The target is a MarR family protein from Sphingomonadaceae, part of a family of bacterial transcriptional regulators. The site is a largely helical surface, with exposed nonpolar side chains and polar and charged ones among them. The binder is a 67-residue minibinder that meets it with its first and third helices.

Target sequence: MSVAGRLQKQCVQKGYLPGLIFCAYGRCMNKDLIMVQLVEAIFWFDEALQAQLSAKGWDTISRRQSMILANLADGETRPSRIAEKLGISRQALSQALAEMTARGMITLEDDPDDKRAKIIAFSRDMEPMRQDAVEILNGLVT

Starting binder: MKSAKDVMRYMIEALRELAKENPEFKEEAEKIIKELESILKGKKENAVRVFYRLYVLIYALIRKLSN

Predicted complex (target, then binder):
Amino acid sequence: MSVAGRLQKQCVQKGYLPGLIFCAYGRCMNKDLIMVQLVEAIFWFDEALQAQLSAKGWDTISRRQSMILANLADGETRPSRIAEKLGISRQALSQALAEMTARGMITLEDDPDDKRAKIIAFSRDMEPMRQDAVEILNGLVT
Amino acid sequence: MKSAKDVMRYMIEALRELAKENPEFKEEAEKIIKELESILKGKKENAVRVFYRLYVLIYALIRKLSN
Repeated sequence: MSVAGRLQKQCVQKGYLPGLIFCAYGRCMNKDLIMVQLVEAIFWFDEALQAQLSAKGWDTISRRQSMILANLADGETRPSRIAEKLGISRQALSQALAEMTARGMITLEDDPDDKRAKIIAFSRDMEPMRQDAVEILNGLVT
Repeated sequence: MKSAKDVMRYMIEALRELAKENPEFKEEAEKIIKELESILKGKKENAVRVFYRLYVLIYALIRKLSN
């Protein structure tokens, strides 16, 4: 379950309207709704990025895969740390990494600092997509 | 809400409300606001790095709020 899915589930249980960006209730409910609003805003950027990548001919990737790639782009290469940051189990992350490897998006390499651990690297085949992503995100904000 | 700048302004407003209502998150929220304002002013050329930093900081804030 994604972080956004957990937050929406909590909002529904408390009577908040799912998918609503604007707060309609008091201070306590505002905190939960503000978190949903922030997640929806981040997803807006991801969706805009993926729409433009698709227009350039790149295959669509899942939101989870996009978040994993964003962590890689920020320099986080350790699976256990990425799972922690995304709020998913290590088993769910391992499954996502296997799918991404099979699609040629990433490779798993030995951690030079801990030979019992693996680190994630971008596949060389991703380099043109990564450059397109940089151009798209820079263009979105100018 | 159709533009990236509109979405960023919206996020700043939401973060300001969070900081006002929840002083324990004020420092982290203001850090994120500064990053967003820097992008809106066009002072940073690597929006990818700033966008990912924003994503990581907001997730960290959300995890604190959920605990």

At the outset, the binder's first helix lies along target Ile34, Leu38, Ala41, Trp44 and Phe45, while its third reaches Ile42, Met67, Ala70 and Leu137. Every structure and effect on binding here comes from a prediction model, so treat them as plausible guesses rather than measurements.

## Candidate 1: A14M

A14M leaves predicted binding unchanged. Binder Ala14 rests on target Leu38, and the longer methionine also reaches Ile34. Elsewhere, binder Ala47 loses its hold on target Asn138 and Val141, which may offset the gain. The starting binder remains the working design.

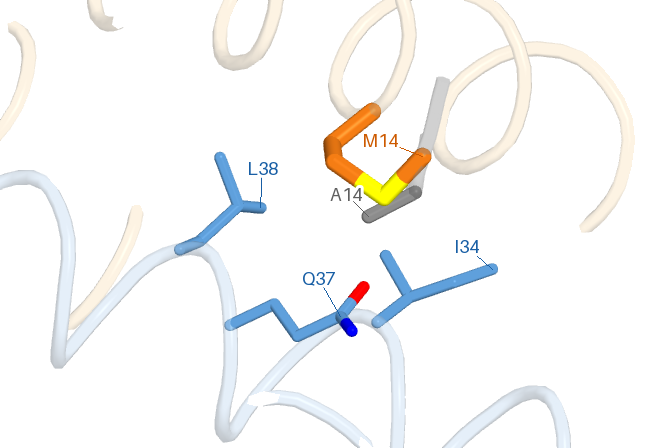
A14M beside target Ile34, Gln37 and Leu38, with the old side chain in gray, the new one in orange and target residues in blue. These views use one predicted model apiece and draw its polar contacts as dashes; some don't hold up in repeat predictions, and the text doesn't count them.

## Candidate 2: Y10H and L65F

With Y10H and L65F, predicted binding holds steady. Neither tyrosine nor histidine at binder position 10 makes a lasting contact. At 65, phenylalanine keeps leucine's contact with target Lys31 but gives up Met35. Neither mutation is kept.

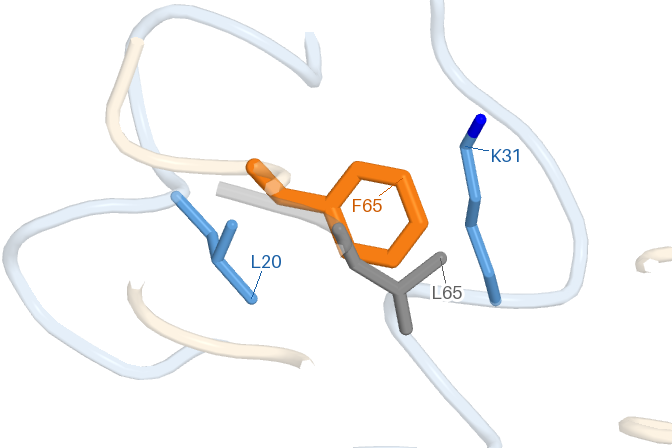
L65F near target Leu20 and Lys31, with the old binder laid onto the new pose.

## Candidate 3: A4M and L65N

A4M with L65N reduces predicted binding. Binder Ala4 had nestled against target Trp44, Phe45 and Leu140, and Leu65 against Lys31 and Met35, but now the model cannot place the binder reliably. Crowding at 4 or lost nonpolar surface at 65 could be responsible. Both are dropped.

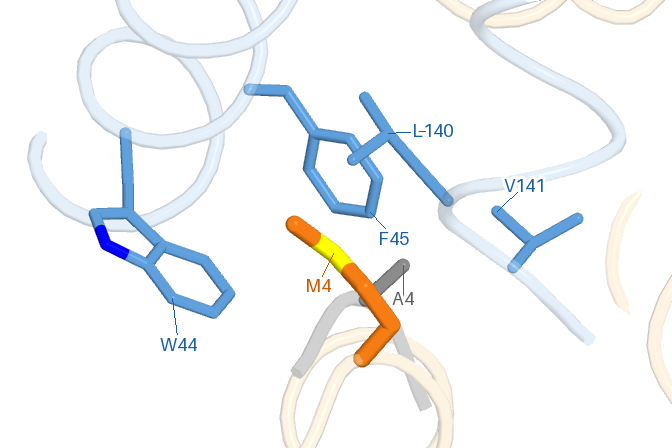
A4M with target Trp44, Phe45, Leu140 and Val141.

## Candidate 4: V48L and Y52F

Predicted binding improves with V48L and Y52F. Binder Leu48 keeps valine's contacts with target Val134 and Leu137 and extends to Arg130 and Ala133. Without its hydroxyl, the ring at 52 stays on target Ala70 but trades Asp74 for Leu69 and Ala73. Both seem to fit nonpolar surface better, though their shares cannot be separated. This becomes the working design.

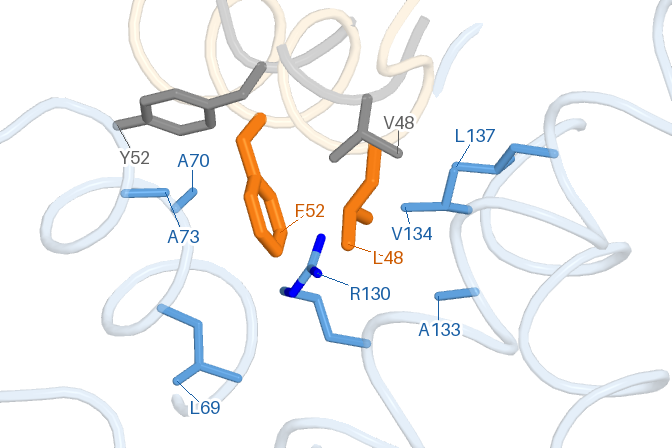
V48L and Y52F among target Leu69, Ala70, Ala73, Arg130, Ala133, Val134 and Leu137.

## Candidate 5: M8Q

M8Q reduces predicted binding. Glutamine touches target Phe45 and Val141 just as methionine does, but it probably pays a price for holding a polar amide against side chains that offer no hydrogen bond. Binder Met8 stays.

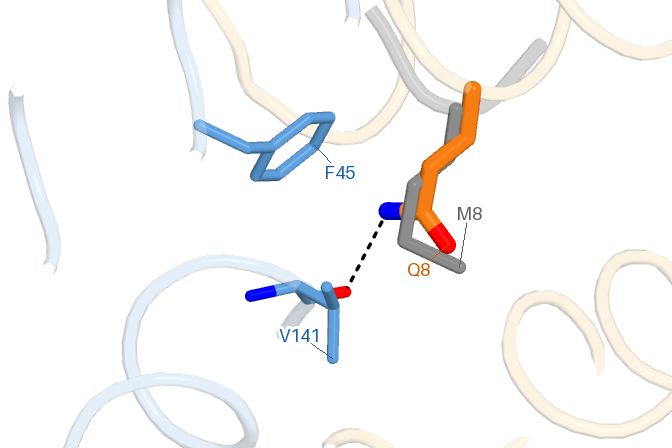
M8Q against target Phe45 and Val141.

## Candidate 6: E21Q and L65M

E21Q and L65M make no real difference to predicted binding. Binder position 21 only grazes target Lys31 and Ile34, charged or not, and methionine at 65 simply takes over leucine's contact with Met35. The working design stands.

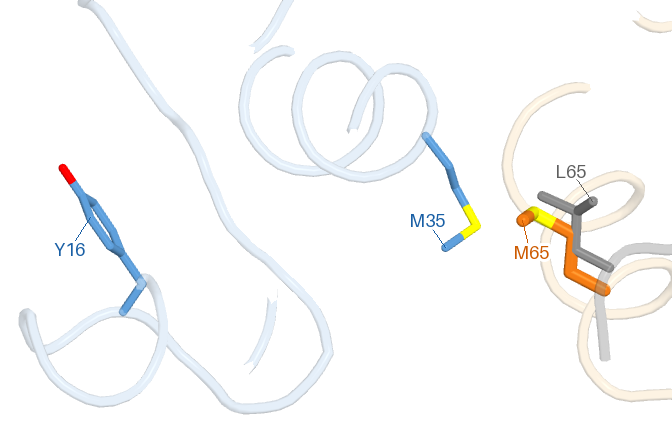
L65M near target Tyr16 and Met35.

## Candidate 7: L18F and Y55R

Together, L18F and Y55R reduce predicted binding. Binder position 18 only brushes target Ile34 either way. Arg55 keeps tyrosine's packing on target Ile42 and Met67, turns its hydrogen bond with Asp46 into a salt bridge and bonds to Ser66, but it also approaches the target's positive Arg63. Repulsion there, or the added bulk at 18, might explain the loss. Neither is adopted.

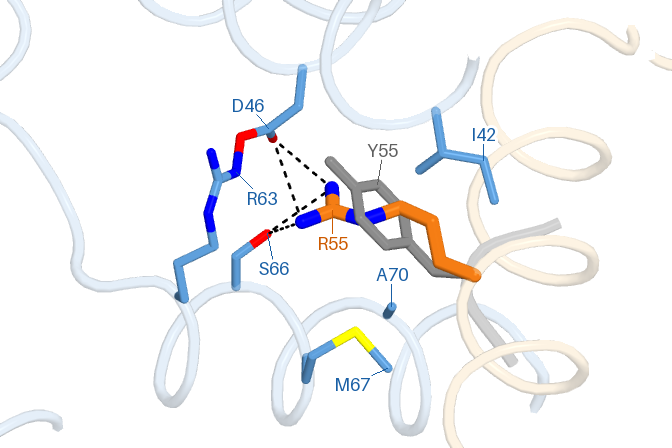
Y55R among target Ile42, Asp46, Arg63, Ser66, Met67 and Ala70.

## Candidate 8: I58V and I62L

I58V with I62L improves predicted binding. The smaller Val58 still covers target Leu38 and Ile42, while Leu62 adds Val39 to the existing Met35 contact. Binder Met11 and Leu18 also pick up target Leu38 and Met35, respectively, suggesting that the pair lets the helices settle more snugly. Both join the working design.

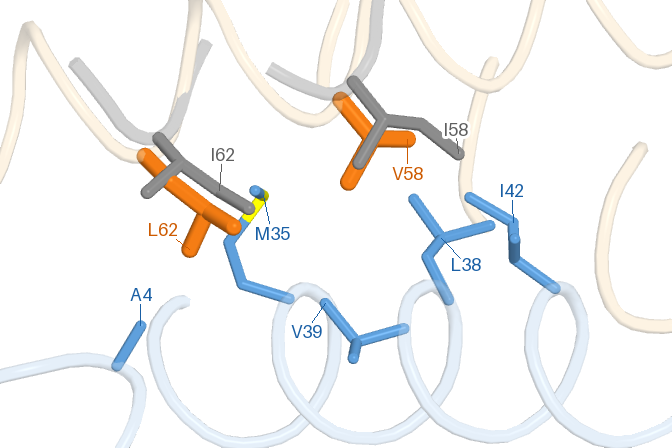
I58V and I62L beside target Met35, Leu38, Val39 and Ile42.

## Candidate 9: N46D

Predicted binding is improved by N46D. In the loop before the binder's third helix, asparagine hardly reaches target Arg130 and Val134. Aspartate is nearly the same shape but negative, and forms a salt bridge with Arg130. That likely outweighs some packing lost at binder Leu48 and Tyr55, and the mutation is carried forward.

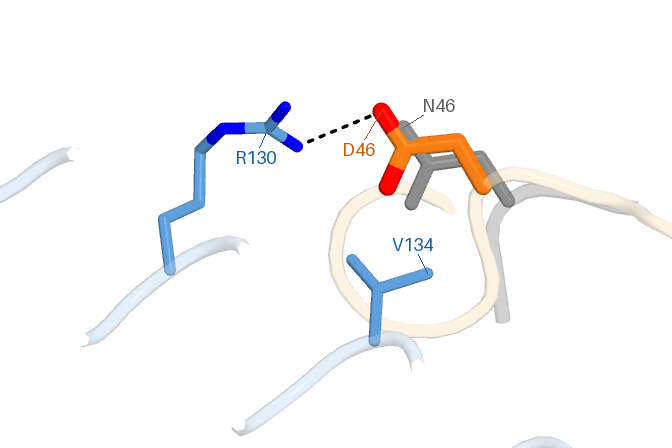
N46D near target Arg130 and Val134.

## Candidate 10: A4I and R63Y

A4I and R63Y sharply reduce predicted binding. Binder Ile4 keeps target Trp44, Phe45 and Leu140 but loses Val141, and nearby Val7 comes away from target Ala41 and Phase45's ring, as though the branched side chain props the helix up. At binder position 63, arginine's light touch on target Glu84 through Gly87 vanishes with tyrosine. Either could contribute, and both are discarded.

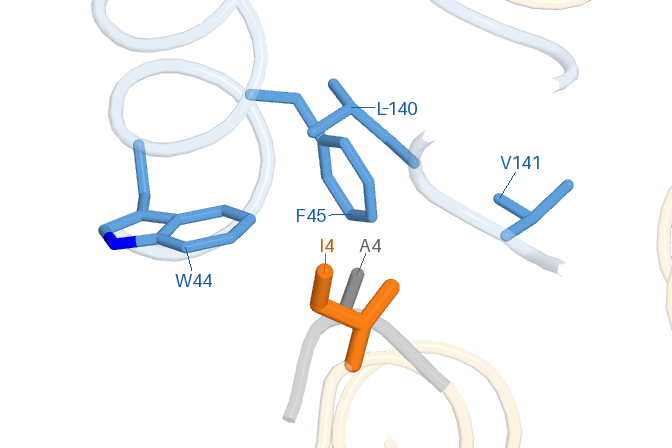
A4I against target Trp44, Phe45, Leu140 and Val141.

## Candidate 11: A4G

A4G improves predicted binding. Glycine only skims the target residues that alanine leaned on: Trp44, Phe45, Leu140 and Val141. Along the same helix, however, binder Lys5 gains target Thr142, and Tyr10 and Ala14 engage Gln37, though Met11 and Leu65 shed some packing. Removing the side chain may let the helix seat better, which would fit the results with methionine and isoleucine. Gly4 enters the working design.

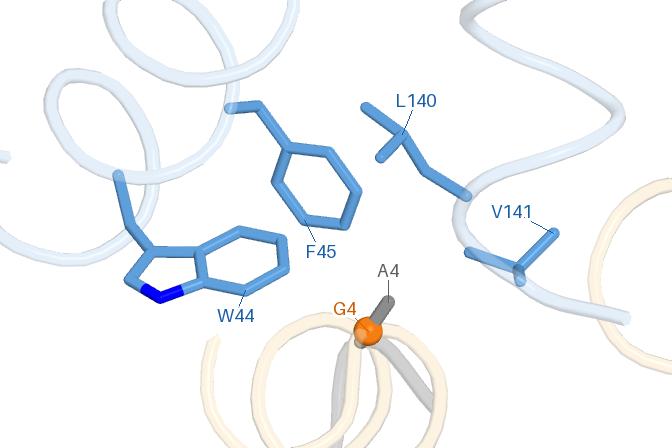
A4G beside target Trp44, Phe45, Leu140 and Val141.

## Candidate 12: F51H

With F51H, predicted binding is reduced. Histidine retains phenylalanine's contacts with target Phe45 and Leu137 and adds a hydrogen bond to target Asp46, while binder Met11 and Leu18 lose some of their partners. The new bond seemingly cannot pay for a polar ring in a greasy spot. Binder Phe51 stays.

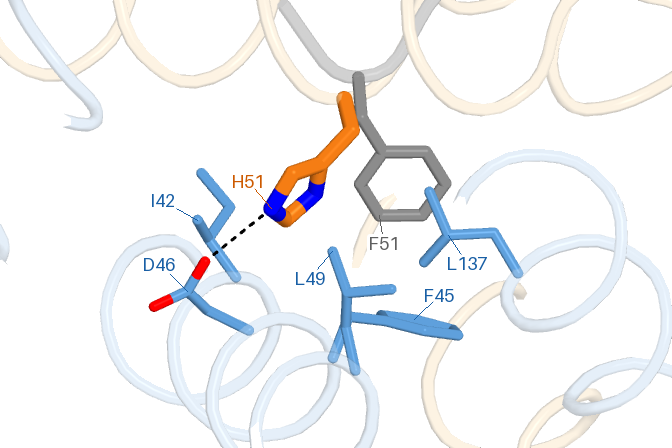
F51H among target Ile42, Phe45, Asp46, Leu49 and Leu137.

## Candidate 13: E17Q and E24D

Predicted binding is unchanged after E17Q and E24D. Glutamine lies on target Ile34 as glutamate does, a contact that presumably needs no charge. Binder position 24, on the second helix, stays clear of the target. Neither mutation is retained.

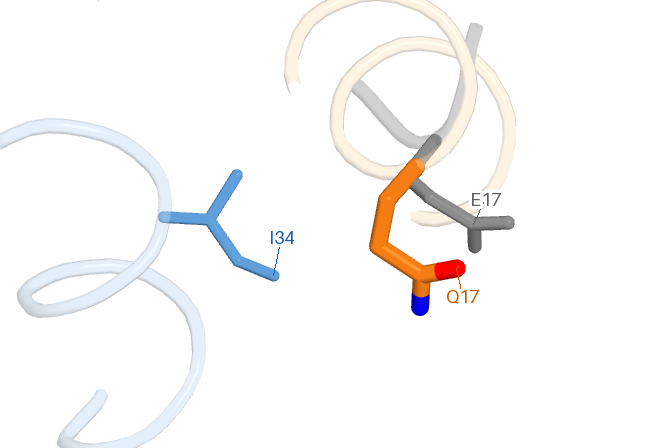
E17Q next to target Ile34.

## Candidate 14: Y10K

Y10K has no appreciable effect on predicted binding. Binder position 10 hydrogen-bonds to target Gln37 through its backbone, which lysine can do as well as tyrosine. The working design keeps Tyr10.

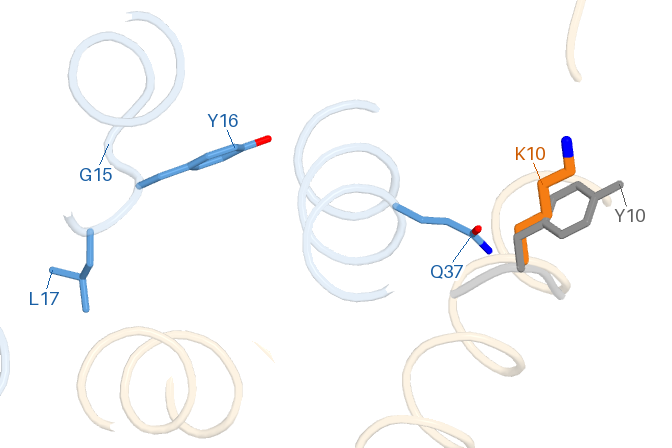
Y10K near target Gly15, Tyr16, Leu17 and Gln37.

## Candidate 15: K2P and F51H

K2P plus F51H reduces predicted binding. Binder Lys2 only grazes target Pro18 and Trp44, and proline grazes Trp44 alone. His51 again bonds to target Asp46 while lying against Phe45 and Leu137. Since F51H is unfavorable by itself, it is the likelier cause. Both are set aside.

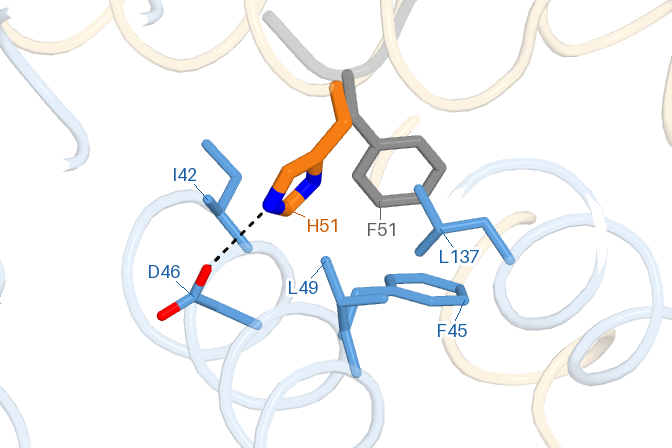
F51H with target Ile42, Phe45, Asp46, Leu49 and Leu137.

## Candidate 16: A14L and Y55K

A14L and Y55K leave predicted binding where it was. Binder Leu14 adds target Ile34 to alanine's Gln37 and Leu38. Lys55 keeps target Ile42 and Met67, loses Ala70, and gains a salt bridge to Asp46 and a hydrogen bond to Ser66. Contacts lost at binder Tyr10, Met11 and Leu18 may cancel these gains. The working design stands.

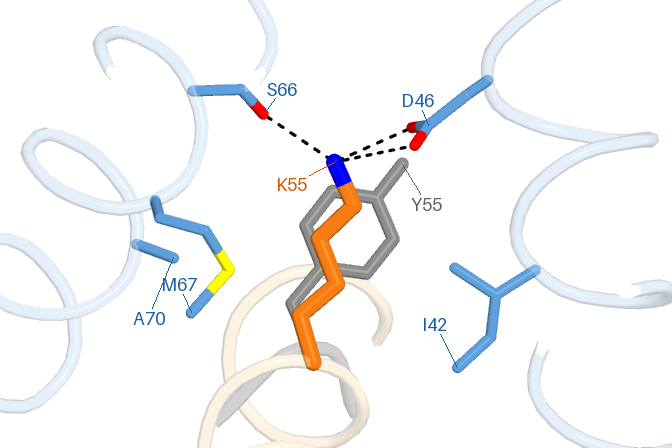
Y55K among target Ile42, Asp46, Ser66, Met67 and Ala70.

## Candidate 17: Y10F and Y55R

For Y10F with Y55R, predicted binding is unchanged. Binder Phe10 exchanges the backbone bond to target Gln37 for packing on Tyr25, Met29 and Gln37. Arg55 gives up tyrosine's nonpolar contacts for a salt bridge to target Asp46 and a hydrogen bond to Ser66. Arginine's acceptance here casts suspicion on L18F in candidate 7, although the surrounding design has changed. Neither mutation is kept.

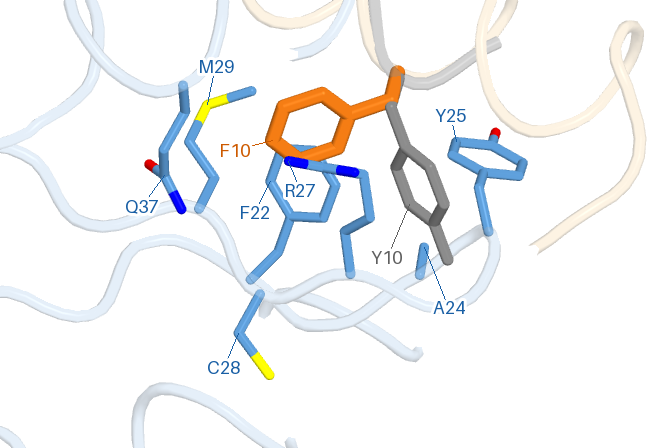
Y10F near target Phe22, Tyr25, Met29 and Gln37.

## What the target wants

The best design is candidate 11, carrying A4G, N46D, V48L, Y52F, I58V and I62L. Its predicted binding is greatly improved over the start, and its interface is modelled with confidence.

Final binder: MKSGKDVMRYMIEALRELAKENPEFKEEAEKIIKELESILKGKKEDALRVFFRLYVLVYALLRKLSN

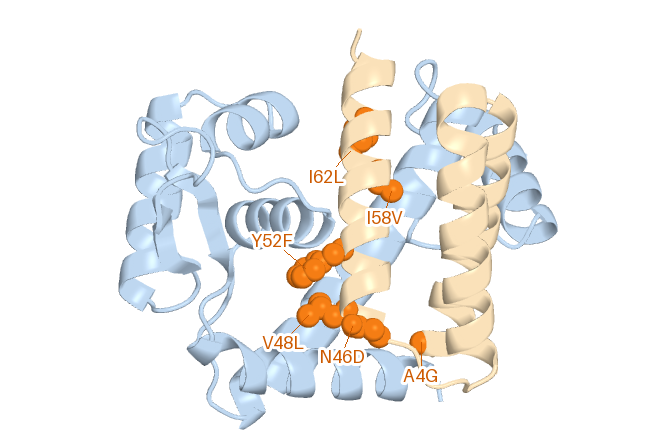
The final complex, with the target in pale blue, the binder in pale orange and side chains that differ from the start as orange spheres.

The predictions favor a nonpolar core, with binder Val7, Met8, Met11 and Phe51 gathered around target Phe45. Along the third helix they favor, as tested in pairs, Leu48 on target Ala133 and Leu137 with Phe52 on Leu69, Ala70 and Ala73, and Val58 on Leu38 and Ile42 with Leu62 on Met35. Binder position 4 does best as glycine, and 46 as aspartate near target Arg130, though that salt bridge is not a steady feature of the final model.

Binder positions 10, 14, 17 and 55 appear more forgiving, as does 65 among nonpolar residues. The predictions argue against polar side chains at 8 and 51, even when histidine gains a hydrogen bond. Less certainly, because these changes only came in pairs, they argue against bulk at 4 or 18, asparagine at 65 and replacing binder Arg63, which in the final model bonds to the backbone of target Glu84 and Lys85.